# Designing a minibinder against a phage head completion protein

The target is a phage head completion protein from Glycomycetaceae, possibly a single domain of it: MSIDHLLNRTLNHQRGVTVDDGAGGSIRTWADLAPLACRTSQPSASERLYADRAEADLTQFIYAAAGADVRVGDVLVDGTATWRVTALIRPSVAQYLRADCELIQTRGDP

The starting binder has 80 residues: SKEILKRMVKVVREPVDRLSNEKLKELAKILRKKFGIKVTIELPPNKSANGYITVEIPKDSEELLEEIEKVIKEFQEENQ

Structure prediction before any mutation:
């Protein structure tokens, strides 16, 4: 069953690109991708507690069409909130994906 | 050999906020020089997000990790 009719948001979508820094290390920077049509949902208290026991910083579920080009490590931006995709769940019988996300937002500039 | 060392290391990812790209590069250089470790920087995707520093350190090296985290924290305090 498709959830396309439930996708009510559009987030900016970025993907990491790794380049050499010229000094024996590497730098990861970000390239823009097409915006992601999605639906957002906060995890329940029990879901956050369960993730915390597994040492995961789960702060957001982001649902998208099953064929959406989302990968672990991608960044999704909603105005001032910036999330990093830490896991993807693709139920075998459902026509959607769920991205489990952590907030990577800093404090505001003083 | 390098394959044995790869089995004995872990990768640790540390959030770093409010540093310019140039300061992130400087911090990585300091960590590489002081600790002799592999360091990768991840630039923040926008002004409101964290950057990250990723280090490769030996497994079971909690004291080394504490020293690395102390250097990172001190650098952030000096450069904010």

The site includes the target's strand from Ser26 to Trp30, the loop before it, strand residues Val75, Thr82 and Arg84, and a loop from Ile104 to Thr106. The binder's second strand pairs with the first of these segments, and the loop that follows reaches toward target Ile104. All structures and outcomes here are computed predictions, and none comes from an experiment.

## Round 1: R18G and S48N

Problem: Two binder loop residues change, Arg18 to glycine and Ser48 to asparagine. What happens?

Solution: The pair is predicted to be tolerated, and the running best stays. Gly18 gives up only a glancing contact with target Gly108. Asn48 keeps the serine's hydrogen bonds to target Thr106, which use the binder's backbone and so plausibly survive a new side chain.

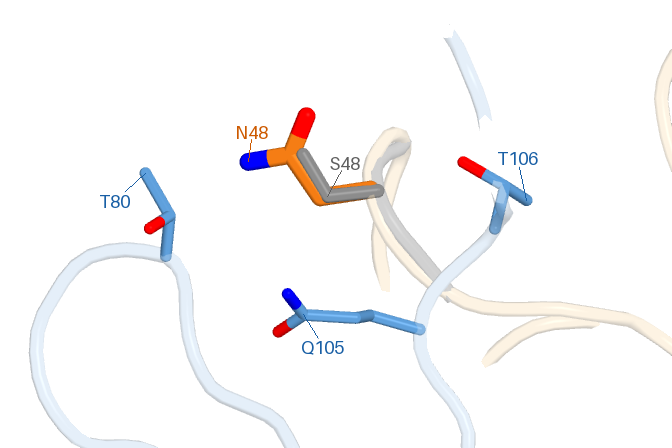
S48N near target Thr80, Gln105 and Thr106, with the old side chain gray, the new one orange and target residues blue. Dashes in these pictures mark polar contacts in a single prediction; some don't hold up in repeat predictions, and the text doesn't count them.

## Round 2: P44L

Problem: How does leucine fare in place of Pro44, in the binder's second strand?

Solution: Computed binding goes down sharply, and the mutation is dropped. Pro44 only grazes target Trp30, and the mutant cannot be placed reliably on the target. So light a contact does not explain the loss; proline's ring may hold the backbone in a useful shape.

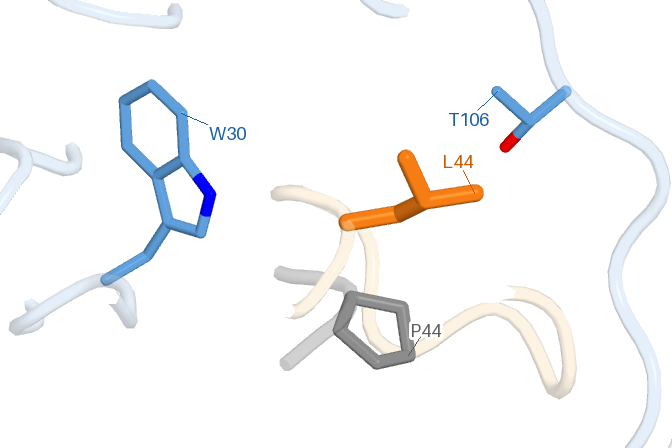
P44L beside target Trp30 and Thr106.

## Round 3: N46E

Problem: What if the binder's loop residue Asn46 becomes glutamate?

Solution: This is predicted to be severely damaging and is discarded. Asn46 hydrogen-bonds to target Thr82, whereas the mutant has no dependable binding geometry. Glutamate is longer, charged and normally unable to donate a side-chain hydrogen bond, any of which could matter.

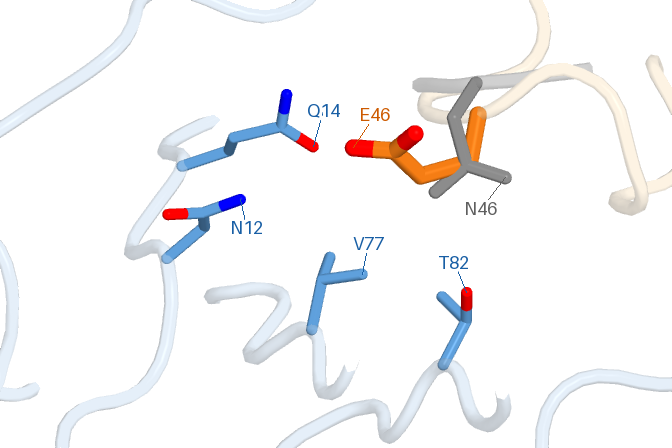
N46E among target Asn12, Gln14, Val77 and Thr82.

## Round 4: E42W

Problem: Glu42, in the binder's second strand, becomes tryptophan. What is the effect?

Solution: The modelled interface deteriorates greatly, so Glu42 stays. It rests against target Arg28 and Trp30 and forms a salt bridge with target Arg84. Tryptophan removes the charge and adds bulk, and the resulting placement is uncertain.

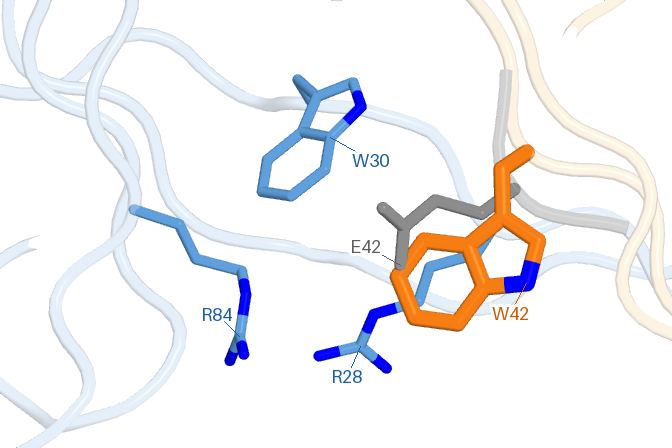
E42W with target Arg28, Trp30 and Arg84.

## Round 5: E42L

Problem: How does leucine do at the same binder position?

Solution: It too is predicted to impair binding severely and is rejected. Again no trustworthy complex emerges. Leucine is much smaller than tryptophan, so bulk alone is an unlikely cause. Both lack the negative charge that presumably suits the nearby target arginines.

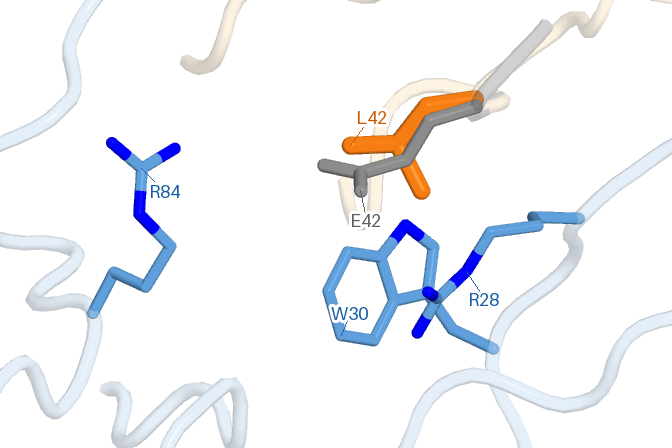
E42L with target Arg28, Trp30 and Arg84.

## Round 6: D17Y and A49L

Problem: What follows when the binder's loops take tyrosine for Asp17 and leucine for Ala49?

Solution: Computed binding goes down, and neither mutation is kept. Asp17 lies against target Thr106, and Ala49 against target Thr82 and Ile104. Larger side chains may crowd these spots, but the mutant's placement is unreliable and the two effects cannot be separated.

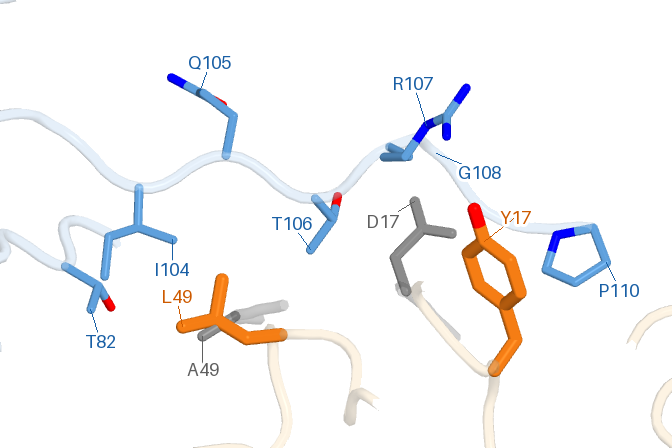
A49L and D17Y near target Thr82, Ile104 and Thr106.

## Round 7: E42W and N50S

Problem: The binder takes tryptophan at 42 together with serine for loop residue Asn50. How does it fare?

Solution: The pair is predicted to be damaging and is set aside. Asn50 makes a backbone hydrogen bond with target Ile104 and leans on target Thr106; the mutant has no convincing position on the target. Losing Glu42 could account for the decline. Why it is milder than with E42W alone is unclear.

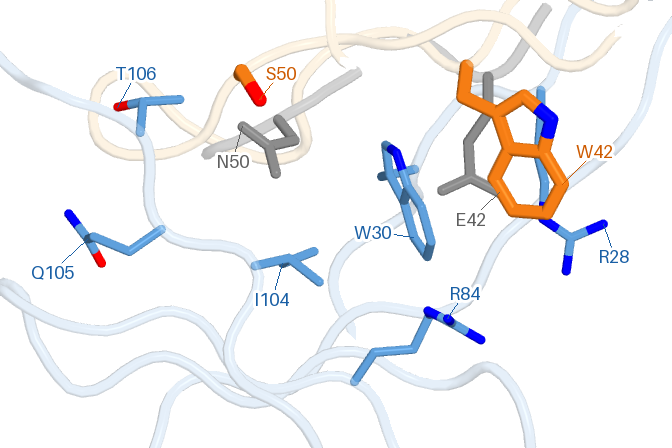
E42W and N50S with target Arg28, Trp30, Arg84 and Ile104 to Thr106.

## Round 8: R18G

Problem: What does the binder's R18G mutation do on its own?

Solution: The modelled interface deteriorates, so Arg18 remains. Its faint contact with target Gly108 disappears, and binder Asn50 trades its backbone bond with target Ile104 for a hydrogen bond to the backbone of target Gln105. That shift might matter, but the contacts do not explain why round 1 tolerates the same glycine.

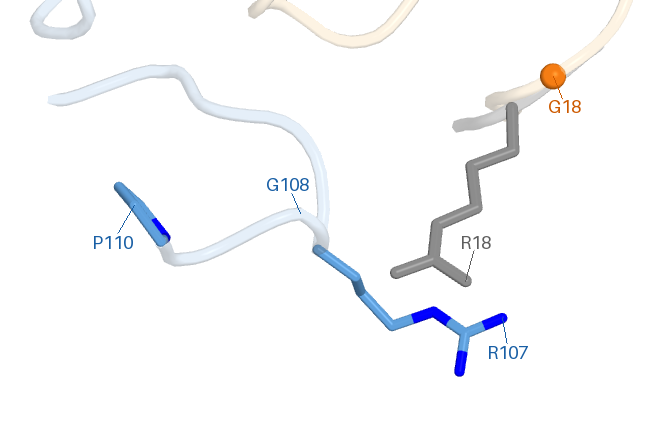
R18G near target Arg107, Gly108 and Pro110.

## Round 9: K47Q and S48T

Problem: In the binder's loop, Lys47 becomes glutamine and Ser48 becomes threonine. What is the result?

Solution: Computed binding holds level, and the running best is unchanged. Gln47 just brushes target Thr106, where lysine has no lasting contact. Thr48 keeps the backbone pairing with that residue and hydrogen-bonds to target Gln105. Position 48 appears to accept several small polar residues.

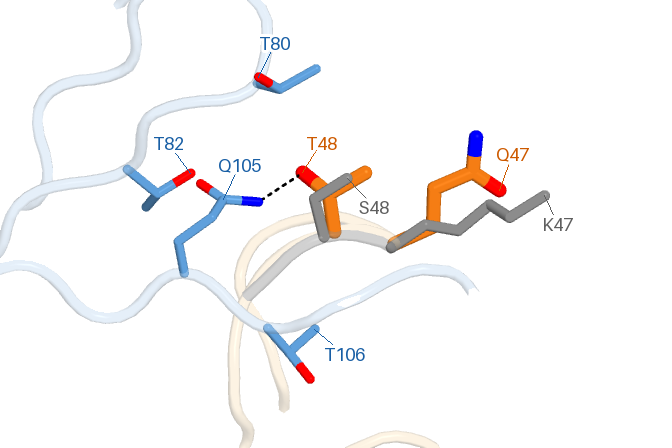
S48T and K47Q near target Thr82, Gln105 and Thr106.

## Round 10: I41Q

Problem: What happens when glutamine replaces Ile41 in the binder's second strand?

Solution: The mutation is predicted to be advantageous and enters the running best. Like isoleucine, Gln41 pairs through its backbone with target Ser26 and Arg28 and lies against target Ile27. Binder Val39 gains a backbone bond with target Ser26, while binder Glu42 loses its salt bridge with target Arg84. The longer strand pairing may explain the gain.

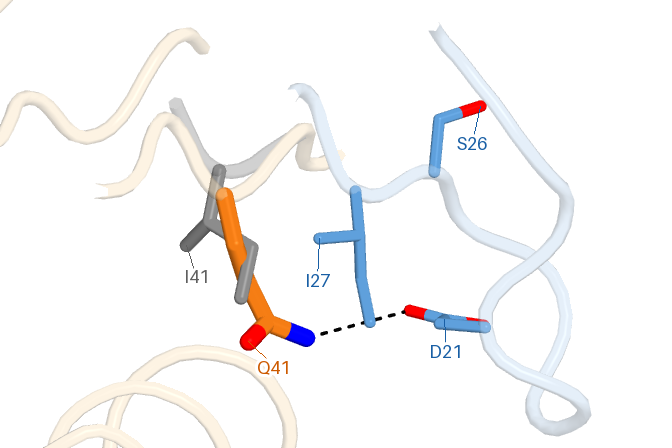
I41Q beside target Asp21, Ser26 and Ile27.

## Round 11: K25I and T54E

Problem: Lys25 in the binder's second helix becomes isoleucine, and Thr54 in its third strand becomes glutamate. What changes?

Solution: The modelled interface improves, and both mutations carry forward. Position 25 has no steady target contact before or after. Glu54, unlike threonine, forms a salt bridge with target Arg28, as binder Glu42 now does too. Binder Arg13 loses its bridge with target Glu102 and sits near that same arginine. The added charge pairing is a plausible cause, though neither mutation is tested alone.

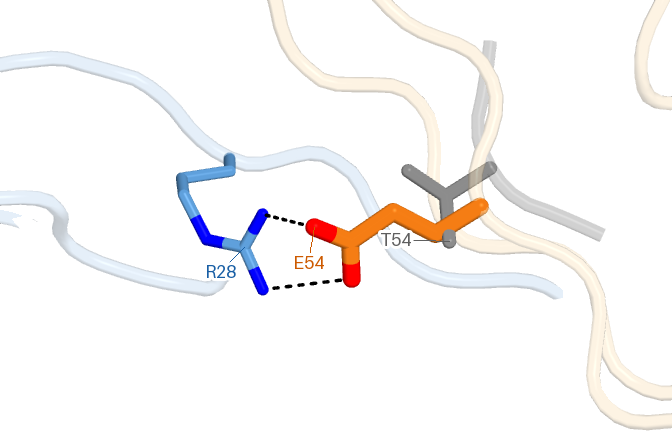
T54E beside target Arg28.

## Round 12: N46H and N50Y

Problem: How does the binder's loop respond to histidine at 46 and tyrosine at 50?

Solution: The pair is predicted to be tolerated, without displacing the running best. His46 keeps the hydrogen bond to target Thr82 and adds packing on target Val77, suggesting that a neutral polar group suits this spot. Tyr50 spreads over target Gln105 to Arg107, moving its backbone bond from target Ile104 to Gln105. Gains and losses elsewhere may cancel: binder Asp17 finds a salt bridge with target Arg107, but binder Pro45 leaves target Ile104.

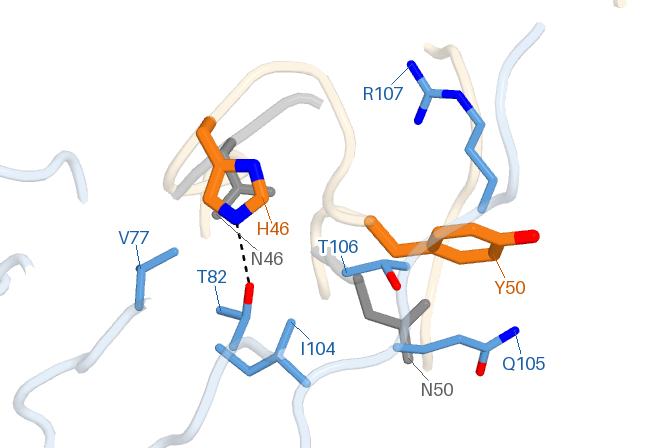
N50Y and N46H with target Val77, Thr82 and Ile104 to Arg107.

## Round 13: N50Y and G51S

Problem: What if N50Y comes with serine for Gly51, in the binder's third strand?

Solution: Computed binding is essentially unchanged, and the pair is not retained. Tyr50 keeps the backbone bond with target Ile104 and covers target Gln105 as well as Thr106. Position 51 stays out of steady contact. Losses nearby, including binder Ala49's packing on target Thr82, may offset the wider coverage.

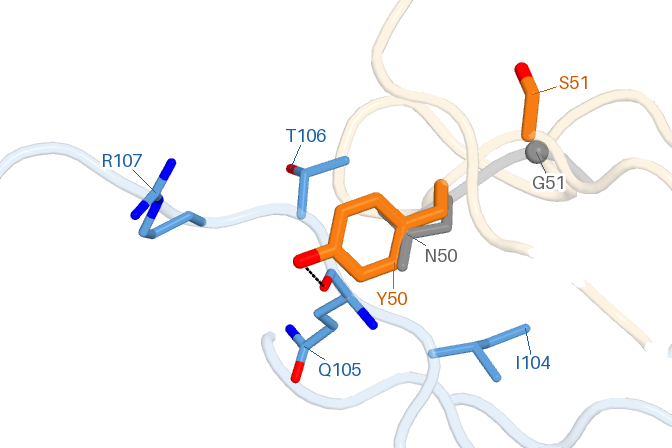
N50Y and G51S near target Ile104 to Arg107.

## Round 14: R18G

Problem: How does R18G behave in a binder that now carries Gln41, Ile25 and Glu54?

Solution: Here it is predicted to be tolerated, and the running best stands. Arg18 now lies near target Arg107, and glycine removes that like-charge pairing. Binder Arg32 gains packing on target Gly24, while binder Gln41 loses it on target Ile27. Set beside round 8, this suggests that the mutation's effect depends on the surrounding sequence.

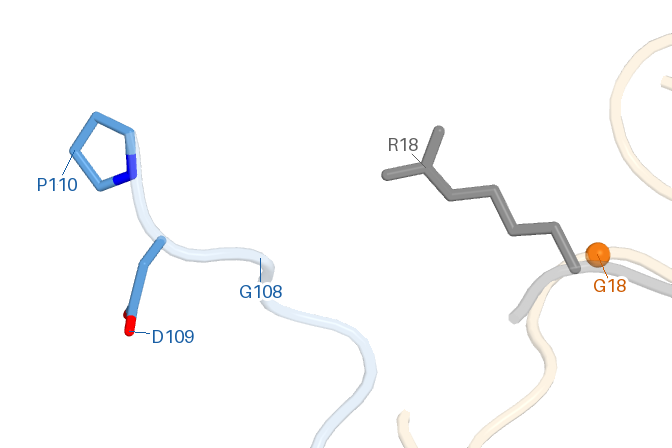
R18G near target Gly108, Asp109 and Pro110.

## Round 15: L43M and P44L

Problem: The binder's second strand takes methionine for Leu43 and leucine for Pro44. What follows?

Solution: Computed binding goes down steeply, and both are discarded. Leu43 packs against target Ile27 and Thr29 and hydrogen-bonds through its backbone to target Arg28 and Trp30. The mutant yields no reliable arrangement. Since P44L alone is predicted to be highly damaging in round 2, little can be concluded about methionine.

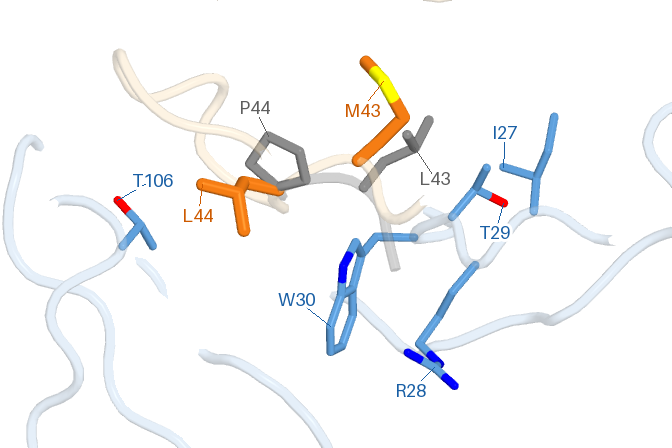
L43M and P44L along target Ile27 to Trp30.

## Round 16: A28G and N50Y

Problem: What happens when N50Y is paired with glycine for Ala28, in the binder's second helix?

Solution: This combination is predicted to improve binding and becomes the running best. Tyr50 keeps the backbone bond with target Ile104 and packs along target Ile104 to Thr106. Binder position 28 makes no steady contact either way, but its helix engages differently: Lys29 packs on target Asp21 and bonds to its backbone, while Arg32 exchanges a salt bridge with Asp21 for packing on target Gly24. Glycine may permit this adjustment, though neither mutation can be credited alone.

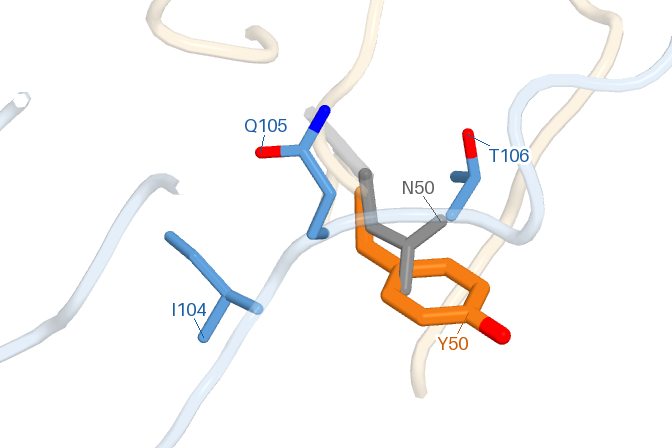
N50Y against target Ile104, Gln105 and Thr106.

## Round 17: Q41T

Problem: What does threonine do in place of the binder's Gln41?

Solution: It is predicted to be tolerated, and Gln41 stays. Threonine loses the hydrogen bond that glutamine now makes with target Asp21 but keeps the backbone pairing with target Ser26 and Arg28. That side-chain bond therefore seems dispensable.

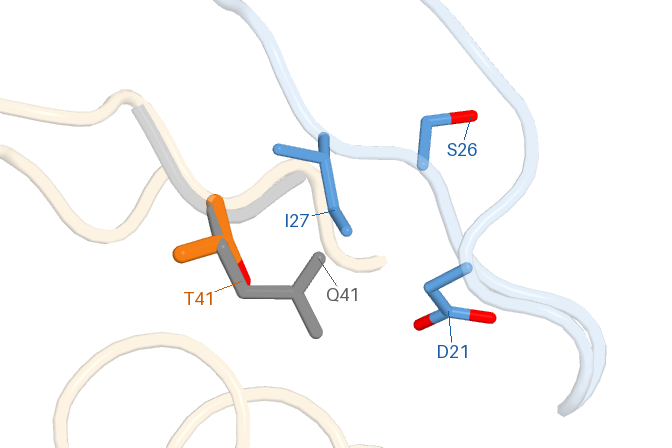
Q41T beside target Asp21, Ser26 and Ile27.

## The best design overall

The round 16 design carries K25I, A28G, I41Q, N50Y and T54E: SKEILKRMVKVVREPVDRLSNEKLIELGKILRKKFGIKVTQELPPNKSAYGYIEVEIPKDSEELLEEIEKVIKEFQEENQ

Its modelled interface is confident and greatly improved over the start. Binder Ile25, without a steady contact when introduced, now packs on target Ile27.

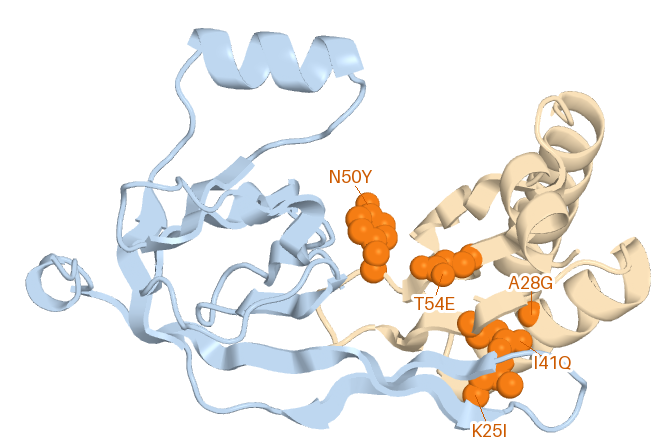
The final complex, with the target pale blue, the binder pale orange and side chains that differ from the start as orange spheres.

## What this target wants from a binder

The predictions favor a binder strand, from Val39 to Leu43, whose backbone pairs with target Ser26 to Trp30. Glutamine or threonine suits binder position 41, and Leu43 supplies hydrophobic packing. Glutamates at binder positions 42 and 54 complement target Arg28.

In the binder's following loop, the favored design packs Pro45 against target Trp30, Val75 and Ile104. Asparagine or histidine at 46 hydrogen-bonds to target Thr82, a small polar residue serves at 48, and Ala49 fits against target Thr82 and Ile104. Tyr50 covers target Ile104 to Thr106, although its predicted gain appears only alongside binder Gly28.

The predictions argue against hydrophobic replacements for binder Glu42, leucine for Pro44 and glutamate at 46. More tentatively, they disfavor enlarging positions 17 and 49 together and show no benefit from glycine at 18.